Side-chain recognition between a minibinder and an SsgA family regulator

The starting design was a 63-residue minibinder directed at an SsgA family sporulation and cell division regulator from Glycomycetaceae. All structures and shifts in binding described here were predicted by computation, and none was observed in an experiment.

Target sequence, possibly one domain of the protein: MSMARSATVDIGTTMRLVAPDFATVSVRASLRYDPEDPYAVCVMFHPDGTDSDQVAWSFSRELLAKGLEEPTGIGDVRVWPWTTPRGESVALALSSPDGNALFEINRGVVQRFLRRAYSLVPRGRESGHVDLDTALTKLLAGGV

Starting binder sequence: MIKILDFDPEPEKINGYIVPVFYVEKDGKIGYQARINGDDINIDVQEDKDEAIKAAKEYLESR

Predicted structure:
Amino acid sequence: MSMARSATVDIGTTMRLVAPDFATVSVRASLRYDPEDPYAVCVMFHPDGTDSDQVAWSFSRELLAKGLEEPTGIGDVRVWPWTTPRGESVALALSSPDGNALFEINRGVVQRFLRRAYSLVPRGRESGHVDLDTALTKLLAGGV
Amino acid sequence: MIKILDFDPEPEKINGYIVPVFYVEKDGKIGYQARINGDDINIDVQEDKDEAIKAAKEYLESR
Repeated sequence: MSMARSATVDIGTTMRLVAPDFATVSVRASLRYDPEDPYAVCVMFHPDGTDSDQVAWSFSRELLAKGLEEPTGIGDVRVWPWTTPRGESVALALSSPDGNALFEINRGVVQRFLRRAYSLVPRGRESGHVDLDTALTKLLAGGV
Repeated sequence: MIKILDFDPEPEKINGYIVPVFYVEKDGKIGYQARINGDDINIDVQEDKDEAIKAAKEYLESR
């Protein structure tokens, strides 16, 4: 019972909305990793600080990790390192039918998140956490 | 006063720098602005993206 420590990573942070932007806007968000979905990470936005306004984006853990070192992106999610005179950051670009958004995240926060995520499931060990029946179900539900 | 309306999700790589290009409105004029190190570098708004990239290249080579 009490020995079941958290099997997930959940780190709260503040991101800066860079675009579209007329004045700098900060948004609360959570970075989440669950070993049951070992290849993915989730960014959960909390614009009002309430559960009713949560917006979730899931994308590749490897995309986020590679995006710390060089521009990386697939589809609606792009990540690149972002150096400013104030410090090191990570750009997160999200595209949706309603428009594009660019966020700035502290690099150290992303690095700590990934360190914890990779401690739970090391790179190359992801397949050991995948339920084959569950993976096949997701594939078939995706319409192929 | 500058409003960032949109951006190119594929930043440029120029001399080892990662240079995003923004679509902006400045004092009623709409165009493109490349930014070095994520900060505003006071490059004037350019009419097209290639000129914005060219301005960023010239800025970086002059440093």

The binder lay across the target's strands and neighboring loops. From its opening loop, Phe7 rested on the target's Ala19, Ala93, Asn100, Ala101 and Leu102, while Ile4 and Asp6 supplied hydrogen bonds. Binder Pro11 and Ile18 covered target Pro71 and Trp80, and binder Glu10 and Asp39 formed salt bridges with target Arg78 and Arg86, respectively. Each candidate carried changes to the binder alone and was compared with the baseline, the best design up to that point.

1. The first candidate had tyrosine in place of Arg35, a third-strand residue with no lasting target contact. The predicted interaction suffered severely, and the starting design remained the baseline. The variant could not be placed reliably on the target, and the original contacts did not explain the loss.

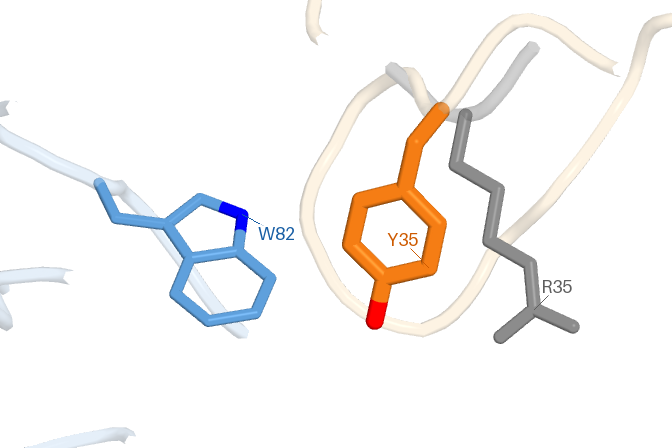
Tyrosine in place of Arg35 near target Trp82, with the old side chain gray, the new one orange and the target blue. Throughout, dashed lines are the polar contacts of just the one model drawn; the text goes by what most predictions agree on, which may be fewer bonds.

2. Histidine in place of Asp6 came with isoleucine in place of the binder's Phe22. The loop aspartate had hydrogen-bonded to target Asn100, and the second-strand phenylalanine had covered target Val18, Ala19 and Leu102. The resulting binder was predicted to grip far less firmly and was dropped. No dependable bound arrangement emerged; losing either the carboxylate or the broad aromatic face could have been responsible.

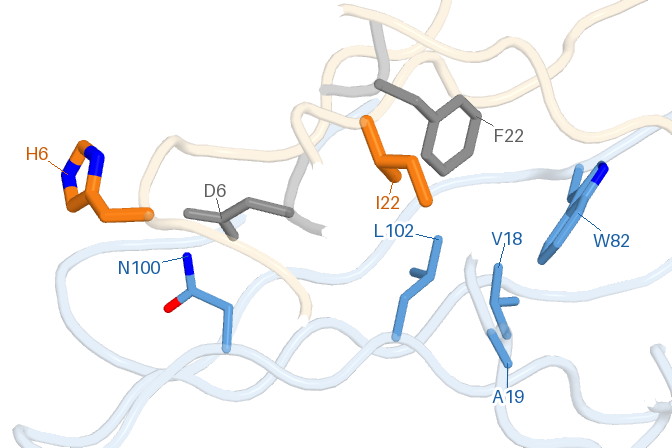
Histidine in place of Asp6 and isoleucine in place of binder Phe22, with target Val18, Ala19, Trp82, Asn100 and Leu102.

3. Lysine in place of Ile4 altered a loop residue that touched target Ala19 and paired its backbone with that of target Asp21. The change greatly weakened predicted affinity and was discarded. The binder's position became uncertain, perhaps because a charged, flexible side chain was a poor partner for the alanine's methyl group.

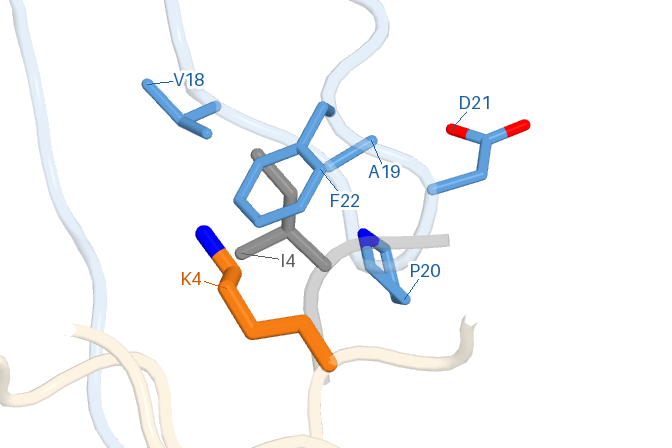
Lysine in place of Ile4, beside the target stretch from Val18 to Phe22.

4. Lysine in place of Ile4 was combined with histidine in place of Phe7. Both original residues had touched target Ala19, with the ring also covering the patch around target Leu102. The computed effect was a large reduction in binding, so the baseline stood. Again no trustworthy complex emerged. Since the lysine had done as much alone, the histidine's share could not be judged.

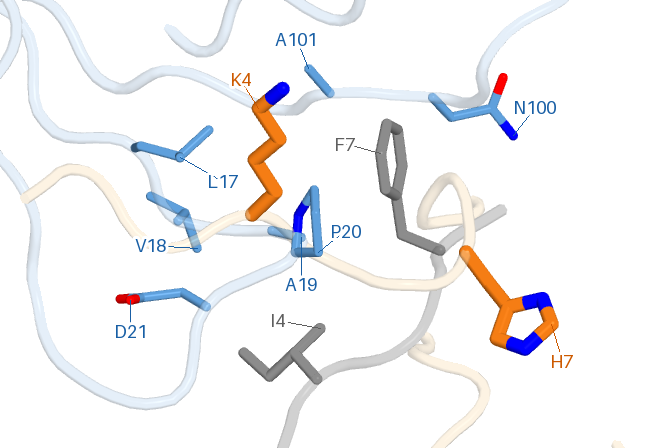
Lysine in place of Ile4 and histidine in place of Phe7, laid onto the earlier design's pose beside target Leu17 to Asp21, Asn100 and Ala101.

5. Leucine in place of Ile18 reshaped a second-strand side chain that lay against target Pro71, Trp80 and Pro81. The prediction put this candidate far below the baseline, and it was set aside. Its placement was too uncertain to reveal new contacts. Because the two residues are isomers, shape probably mattered: isoleucine branches next to the backbone, which favors a strand and may have fitted these rings better.

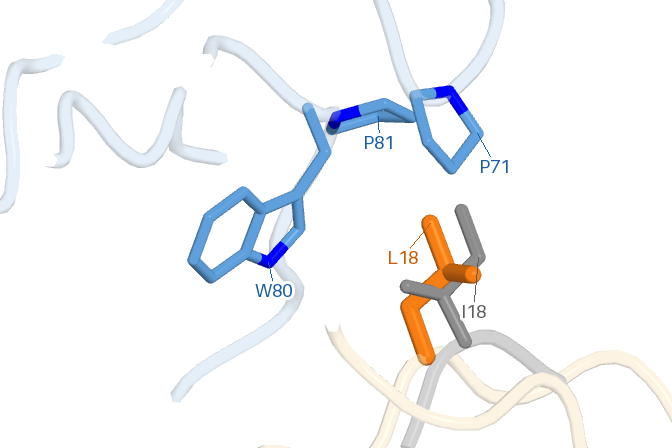
Leucine in place of Ile18, with target Pro71, Trp80 and Pro81.

6. Tyrosine in place of Met1 accompanied arginine in place of Lys3. The methionine had held no steady contact, and the lysine had only grazed target Asp21 and Phe22. Together the changes appeared to disfavor modelled binding, and neither was kept. The tyrosine found no partner, and the arginine merely brushed target Pro20. Binder Ile4 moved from target Ala19 and Asp21 to Pro20 and Phe22, suggesting that the loop rearranged with little return from the larger side chains.

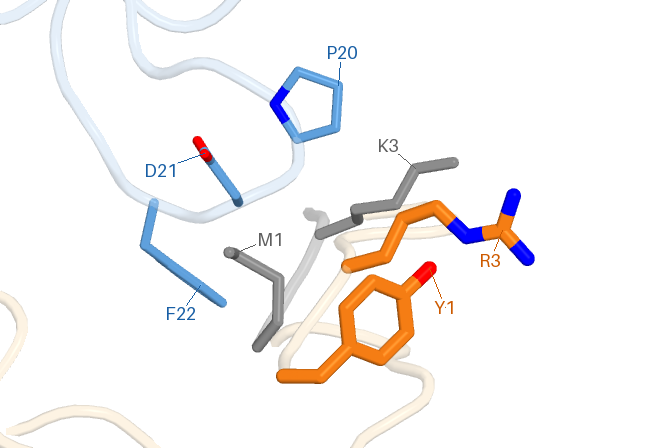
Tyrosine in place of Met1 and arginine in place of Lys3, near target Pro20, Asp21 and Phe22.

7. Leucine in place of Lys3, at the interface's edge, was paired with asparagine in place of Asp6, the partner of target Asn100. The predicted interaction suffered, leaving the baseline unchanged. The leucine met target Pro20 and the asparagine preserved the hydrogen bond, but the binder shifted and its Ile4 left target Ala19 and Asp21. New contacts, including a salt bridge from binder Asp8 to target Arg78, apparently did not compensate.

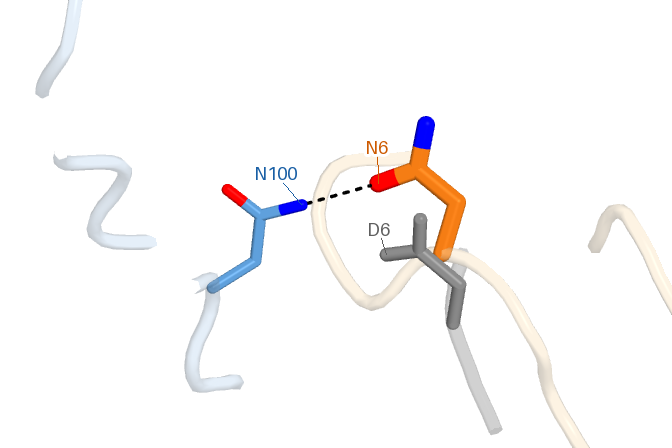
Asparagine in place of Asp6, beside target Asn100.

8. Valine in place of Pro11 changed a first-strand residue resting on target Pro71 and Trp80. This yielded a binder expected to grip more firmly, and it became the baseline. Valine kept the same partners, while binder Ile4 transferred its backbone hydrogen bond from target Asp21 to Pro20. A compact, branched residue with a free backbone amide plausibly suited the strand better than proline while still fitting the nonpolar patch.

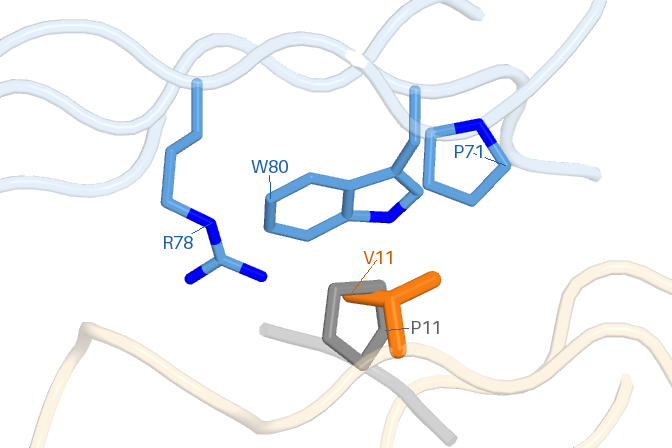
Valine in place of Pro11, with target Pro71, Arg78 and Trp80.

9. The next candidate had methionine in place of Pro9, a loop residue that now leaned on target Trp80 and hydrogen-bonded through its backbone to target Arg78. Predicted affinity weakened, and proline stayed. Methionine preserved those interactions, but contacts with target Ala19, Asp21 and Trp82 were lost elsewhere. Proline's rigidity may have helped hold the surrounding loop in position.

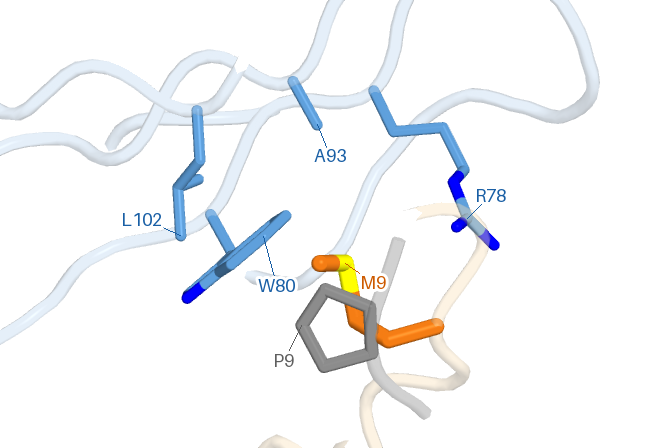
Methionine in place of Pro9, with target Arg78, Trp80, Ala93 and Leu102.

10. Asparagine in place of Asp8 came with leucine in place of Gln33. The loop aspartate had formed a salt bridge with target Arg78 and touched Asn100; the third-strand glutamine had scarcely reached target Phe22. The computed effect on binding was an improvement, and both changes entered the baseline. Asn8 hydrogen-bonded to target Arg78 and Ser95, Leu33 settled against target Phe22, and binder Asn37 and Asn42 gained contacts. An amide can both donate and accept hydrogen bonds, and leucine suits an aromatic face, so either change or both could have helped.

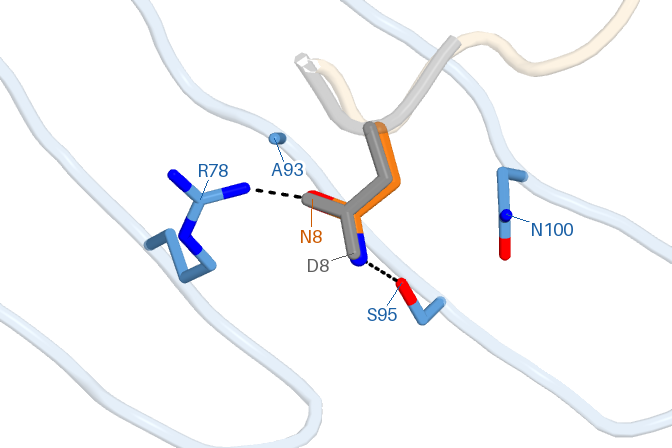
Asparagine in place of Asp8, with target Arg78, Ala93, Ser95 and Asn100.

11. Tyrosine in place of Val11 revisited the site over target Pro71 and Trp80. Predicted binding fell far below the baseline, and valine was retained. The ring kept those partners and reached target Arg78, but binder Asp6 lost its hydrogen bond to target Asn100, and binder Phe7 left target Val18 and Ala101. The added bulk probably displaced the adjoining loop.

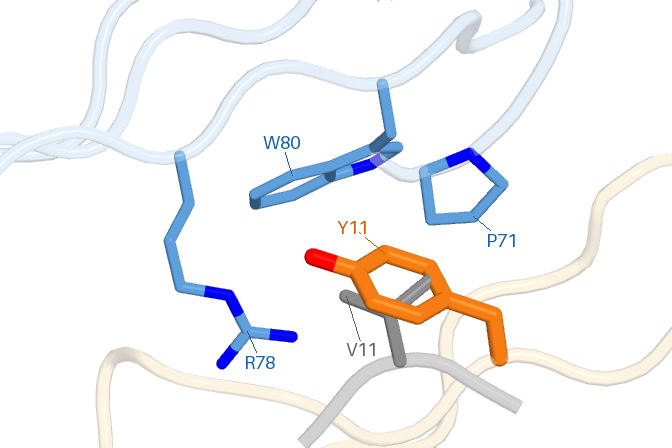
Tyrosine in place of Val11, with target Pro71, Arg78 and Trp80.

12. Valine in place of Ile2 was joined by leucine in place of Asn15. Both sites were in loops, the first touching target Phe22 and the second lacking a regular partner. The pair appeared neutral for modelled binding and was not carried forward. Val2 touched target Asp21 and Phe22, while Leu15 stayed unengaged, consistent with a conservative trim and a change outside the interface.

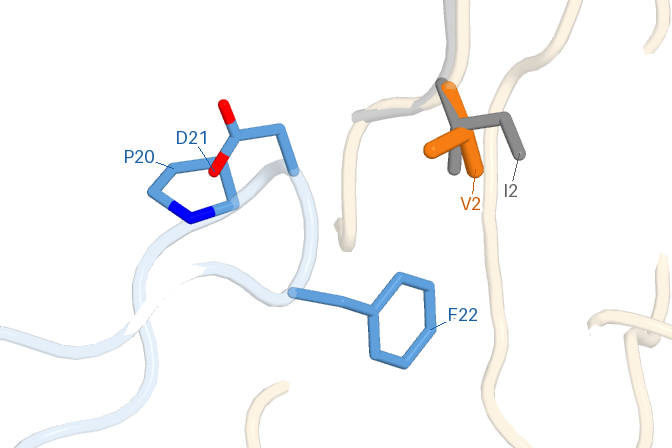
Valine in place of Ile2, near target Pro20, Asp21 and Phe22.

13. Glutamate in place of Asn42 altered a fourth-strand residue lying against target Phe22. The modelled interaction suffered, and the change was rejected. Glutamate only skimmed the ring, binder Leu33 lost contact with it, and binder Asn37 lost its hydrogen bond to target Thr83. A carboxylate's preference for water may have loosened the packing around the phenylalanine.

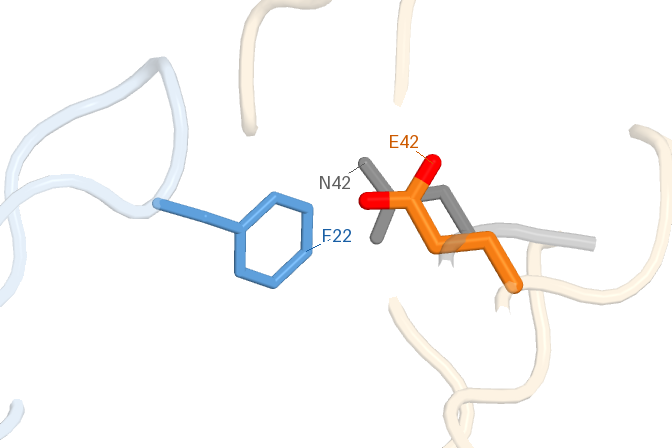
Glutamate in place of Asn42, beside target Phe22.

14. Glycine in place of Ile2 accompanied histidine in place of Phe7. The isoleucine had touched target Phe22, and the phenylalanine had spanned target Val18 to Pro20 and Asn100 to Leu102. This binder was predicted to hold less firmly and was not kept. Glycine made only glancing contact; histidine retained most partners and hydrogen-bonded to the backbone of target Val18. Lost nonpolar surface at either position might have outweighed that bond.

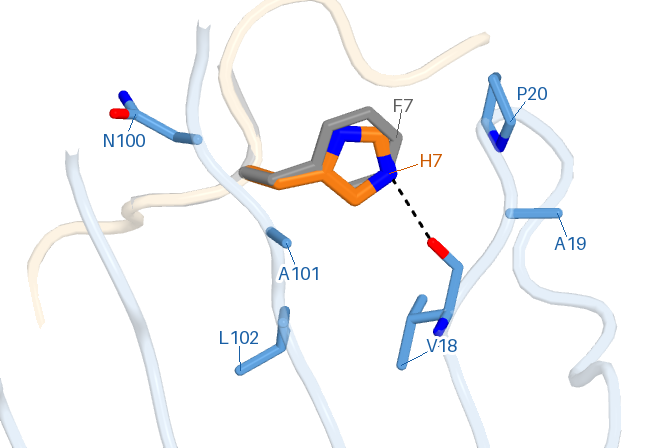
Histidine in place of Phe7, with target Val18 to Pro20 and Asn100 to Leu102.

15. Tyrosine in place of Phe7 added a hydroxyl to the ring spanning those same target stretches. The change improved predicted affinity and joined the baseline. Tyr7 lay on target Val18, Ala19, Asn100 and Ala101. Binder Met1 and Ile2 engaged target Asp21, the latter through backbone hydrogen bonds, as binder Ile4 released target Pro20. The hydroxyl had no evident bonding partner on the target, so the benefit may have come from reseating the start of the chain.

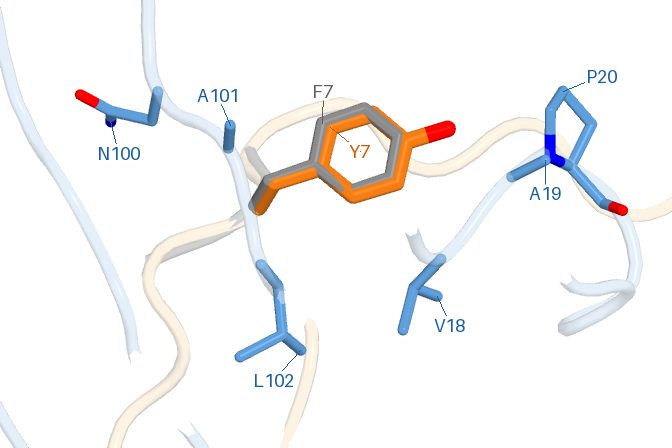
Tyrosine in place of Phe7, with target Val18 to Pro20 and Asn100 to Leu102.

16. Valine in place of Asn42 returned to the fourth-strand contact with target Phe22. Against the baseline, the computed effect was a large reduction in binding, and asparagine stayed. Valine held no persistent contact, and binder Ile2 lost its hydrogen bonds to target Asp21. As glutamate had also failed to maintain the packing, asparagine's reach and neutral, flat amide seemed to suit the site.

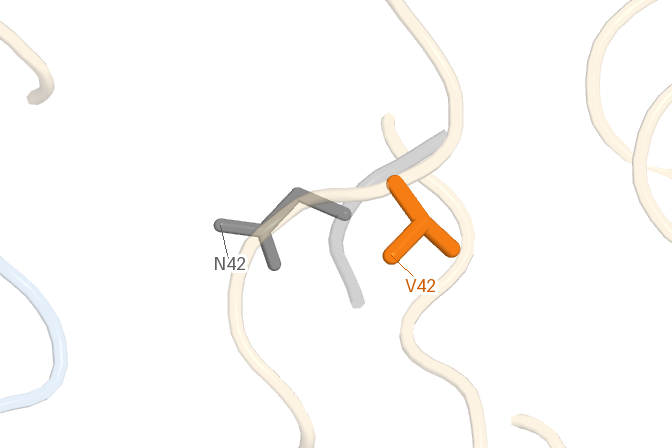
Valine in place of Asn42, with the old binder laid onto the new pose and no target residue near enough to draw.

17. Tryptophan in place of Tyr7 enlarged the ring lying on target Val18, Ala19, Asn100 and Ala101. The prediction placed this candidate far below the baseline, which kept tyrosine. The indole reached target Pro20 and Leu102 but left Ala101, and binder Met1 and Ile2 gave up their hold on target Asp21. The fused rings were probably too broad for the earlier loop arrangement.

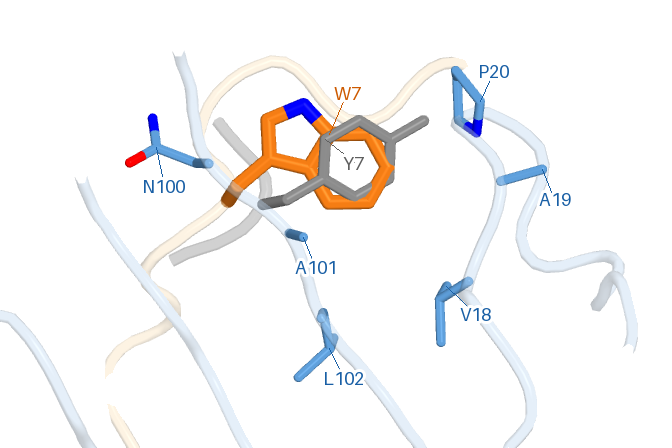
Tryptophan in place of Tyr7, with target Val18 to Pro20 and Asn100 to Leu102.

18. Leucine in place of Val11 lengthened the side chain over target Pro71 and Trp80. On its own, the change appeared to disfavor predicted binding strongly, and it was dropped. Like tyrosine at this position, leucine extended to target Arg78, and here binder Ile2 lost its hydrogen bonds to target Asp21. The site seemed to prefer a short side chain branched close to the backbone.

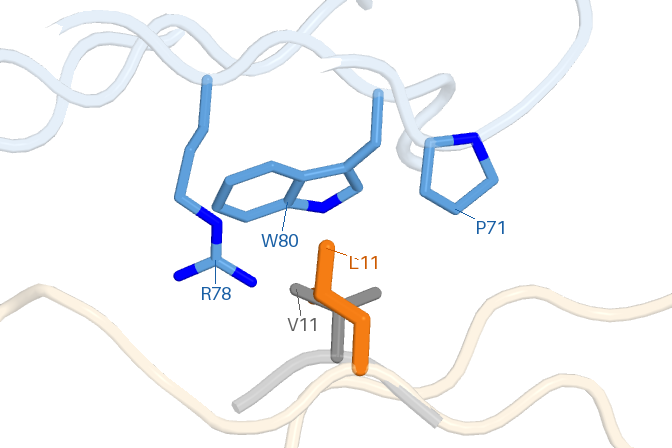
Leucine in place of Val11, with target Pro71, Arg78 and Trp80.

19. Tyrosine in place of Ile2 came with arginine in place of Asn8. The isoleucine had engaged target Asp21 and Phe22, and the asparagine had hydrogen-bonded to target Arg78 and Ser95. The predicted interaction suffered greatly, and the baseline held. Tyr2 still touched target Phe22 but lacked the bonds to Asp21. Arg8 bonded to both of asparagine's partners, yet brought a positive charge close to target Arg78. Repulsion was a plausible cause, although the two changes were not separated.

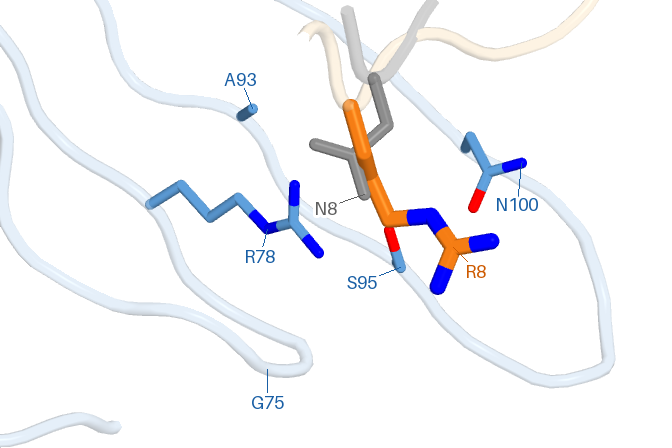
Arginine in place of Asn8, with target Gly75, Arg78, Ala93, Ser95 and Asn100.

The best design overall was candidate 15, with tyrosine in place of Phe7, asparagine in place of Asp8, valine in place of Pro11 and leucine in place of Gln33. It was predicted to bind far better than the starting design, and its interface was modelled with confidence.

Final binder sequence: MIKILDYNPEVEKINGYIVPVFYVEKDGKIGYLARINGDDINIDVQEDKDEAIKAAKEYLESR

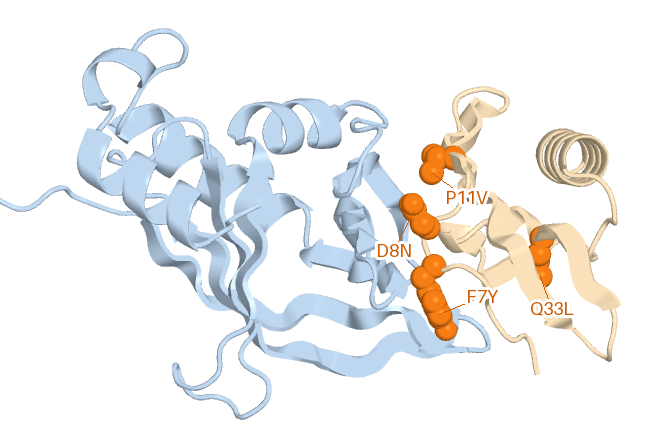
The whole final complex, with the target pale blue, the binder pale orange and the side chains that differ from the start as orange spheres.

The predictions favored closely fitted side chains over three target patches. Around target Val18, Ala19 and Ala101, they preferred a single aromatic ring at binder position 7, with tyrosine the best of those tried. Over target Pro71 and Trp80, they preferred nonpolar residues branched next to the backbone, the binder's Val11 and Ile18, with its rigid Pro9 alongside. Target Phe22 was surrounded by the binder's Ile2, Ile4, Phe22, Leu33, Arg35 and Asn42.

Hydrogen bonds framed these patches in the favored design: from the backbone of binder Ile2 to target Asp21, from binder Asp6 to target Asn100, from binder Asn8 to target Arg78 and Ser95, and from binder Asn37 and Gly38 to the backbone of target Thr83. The neutral amide at position 8 was favored in company with Leu33 and was never tested alone.

On the binder, the predictions argued against larger residues at 11, leucine at 18, tryptophan at 7, methionine at 9, lysine at 4, tyrosine at 35, and glutamate or valine at 42. Less certainly, they disfavored a positive charge beside target Arg78. Bulkier side chains often reached new partners at the expense of hydrogen bonds in the binder's opening loop, and the predictions favored those that left that loop seated.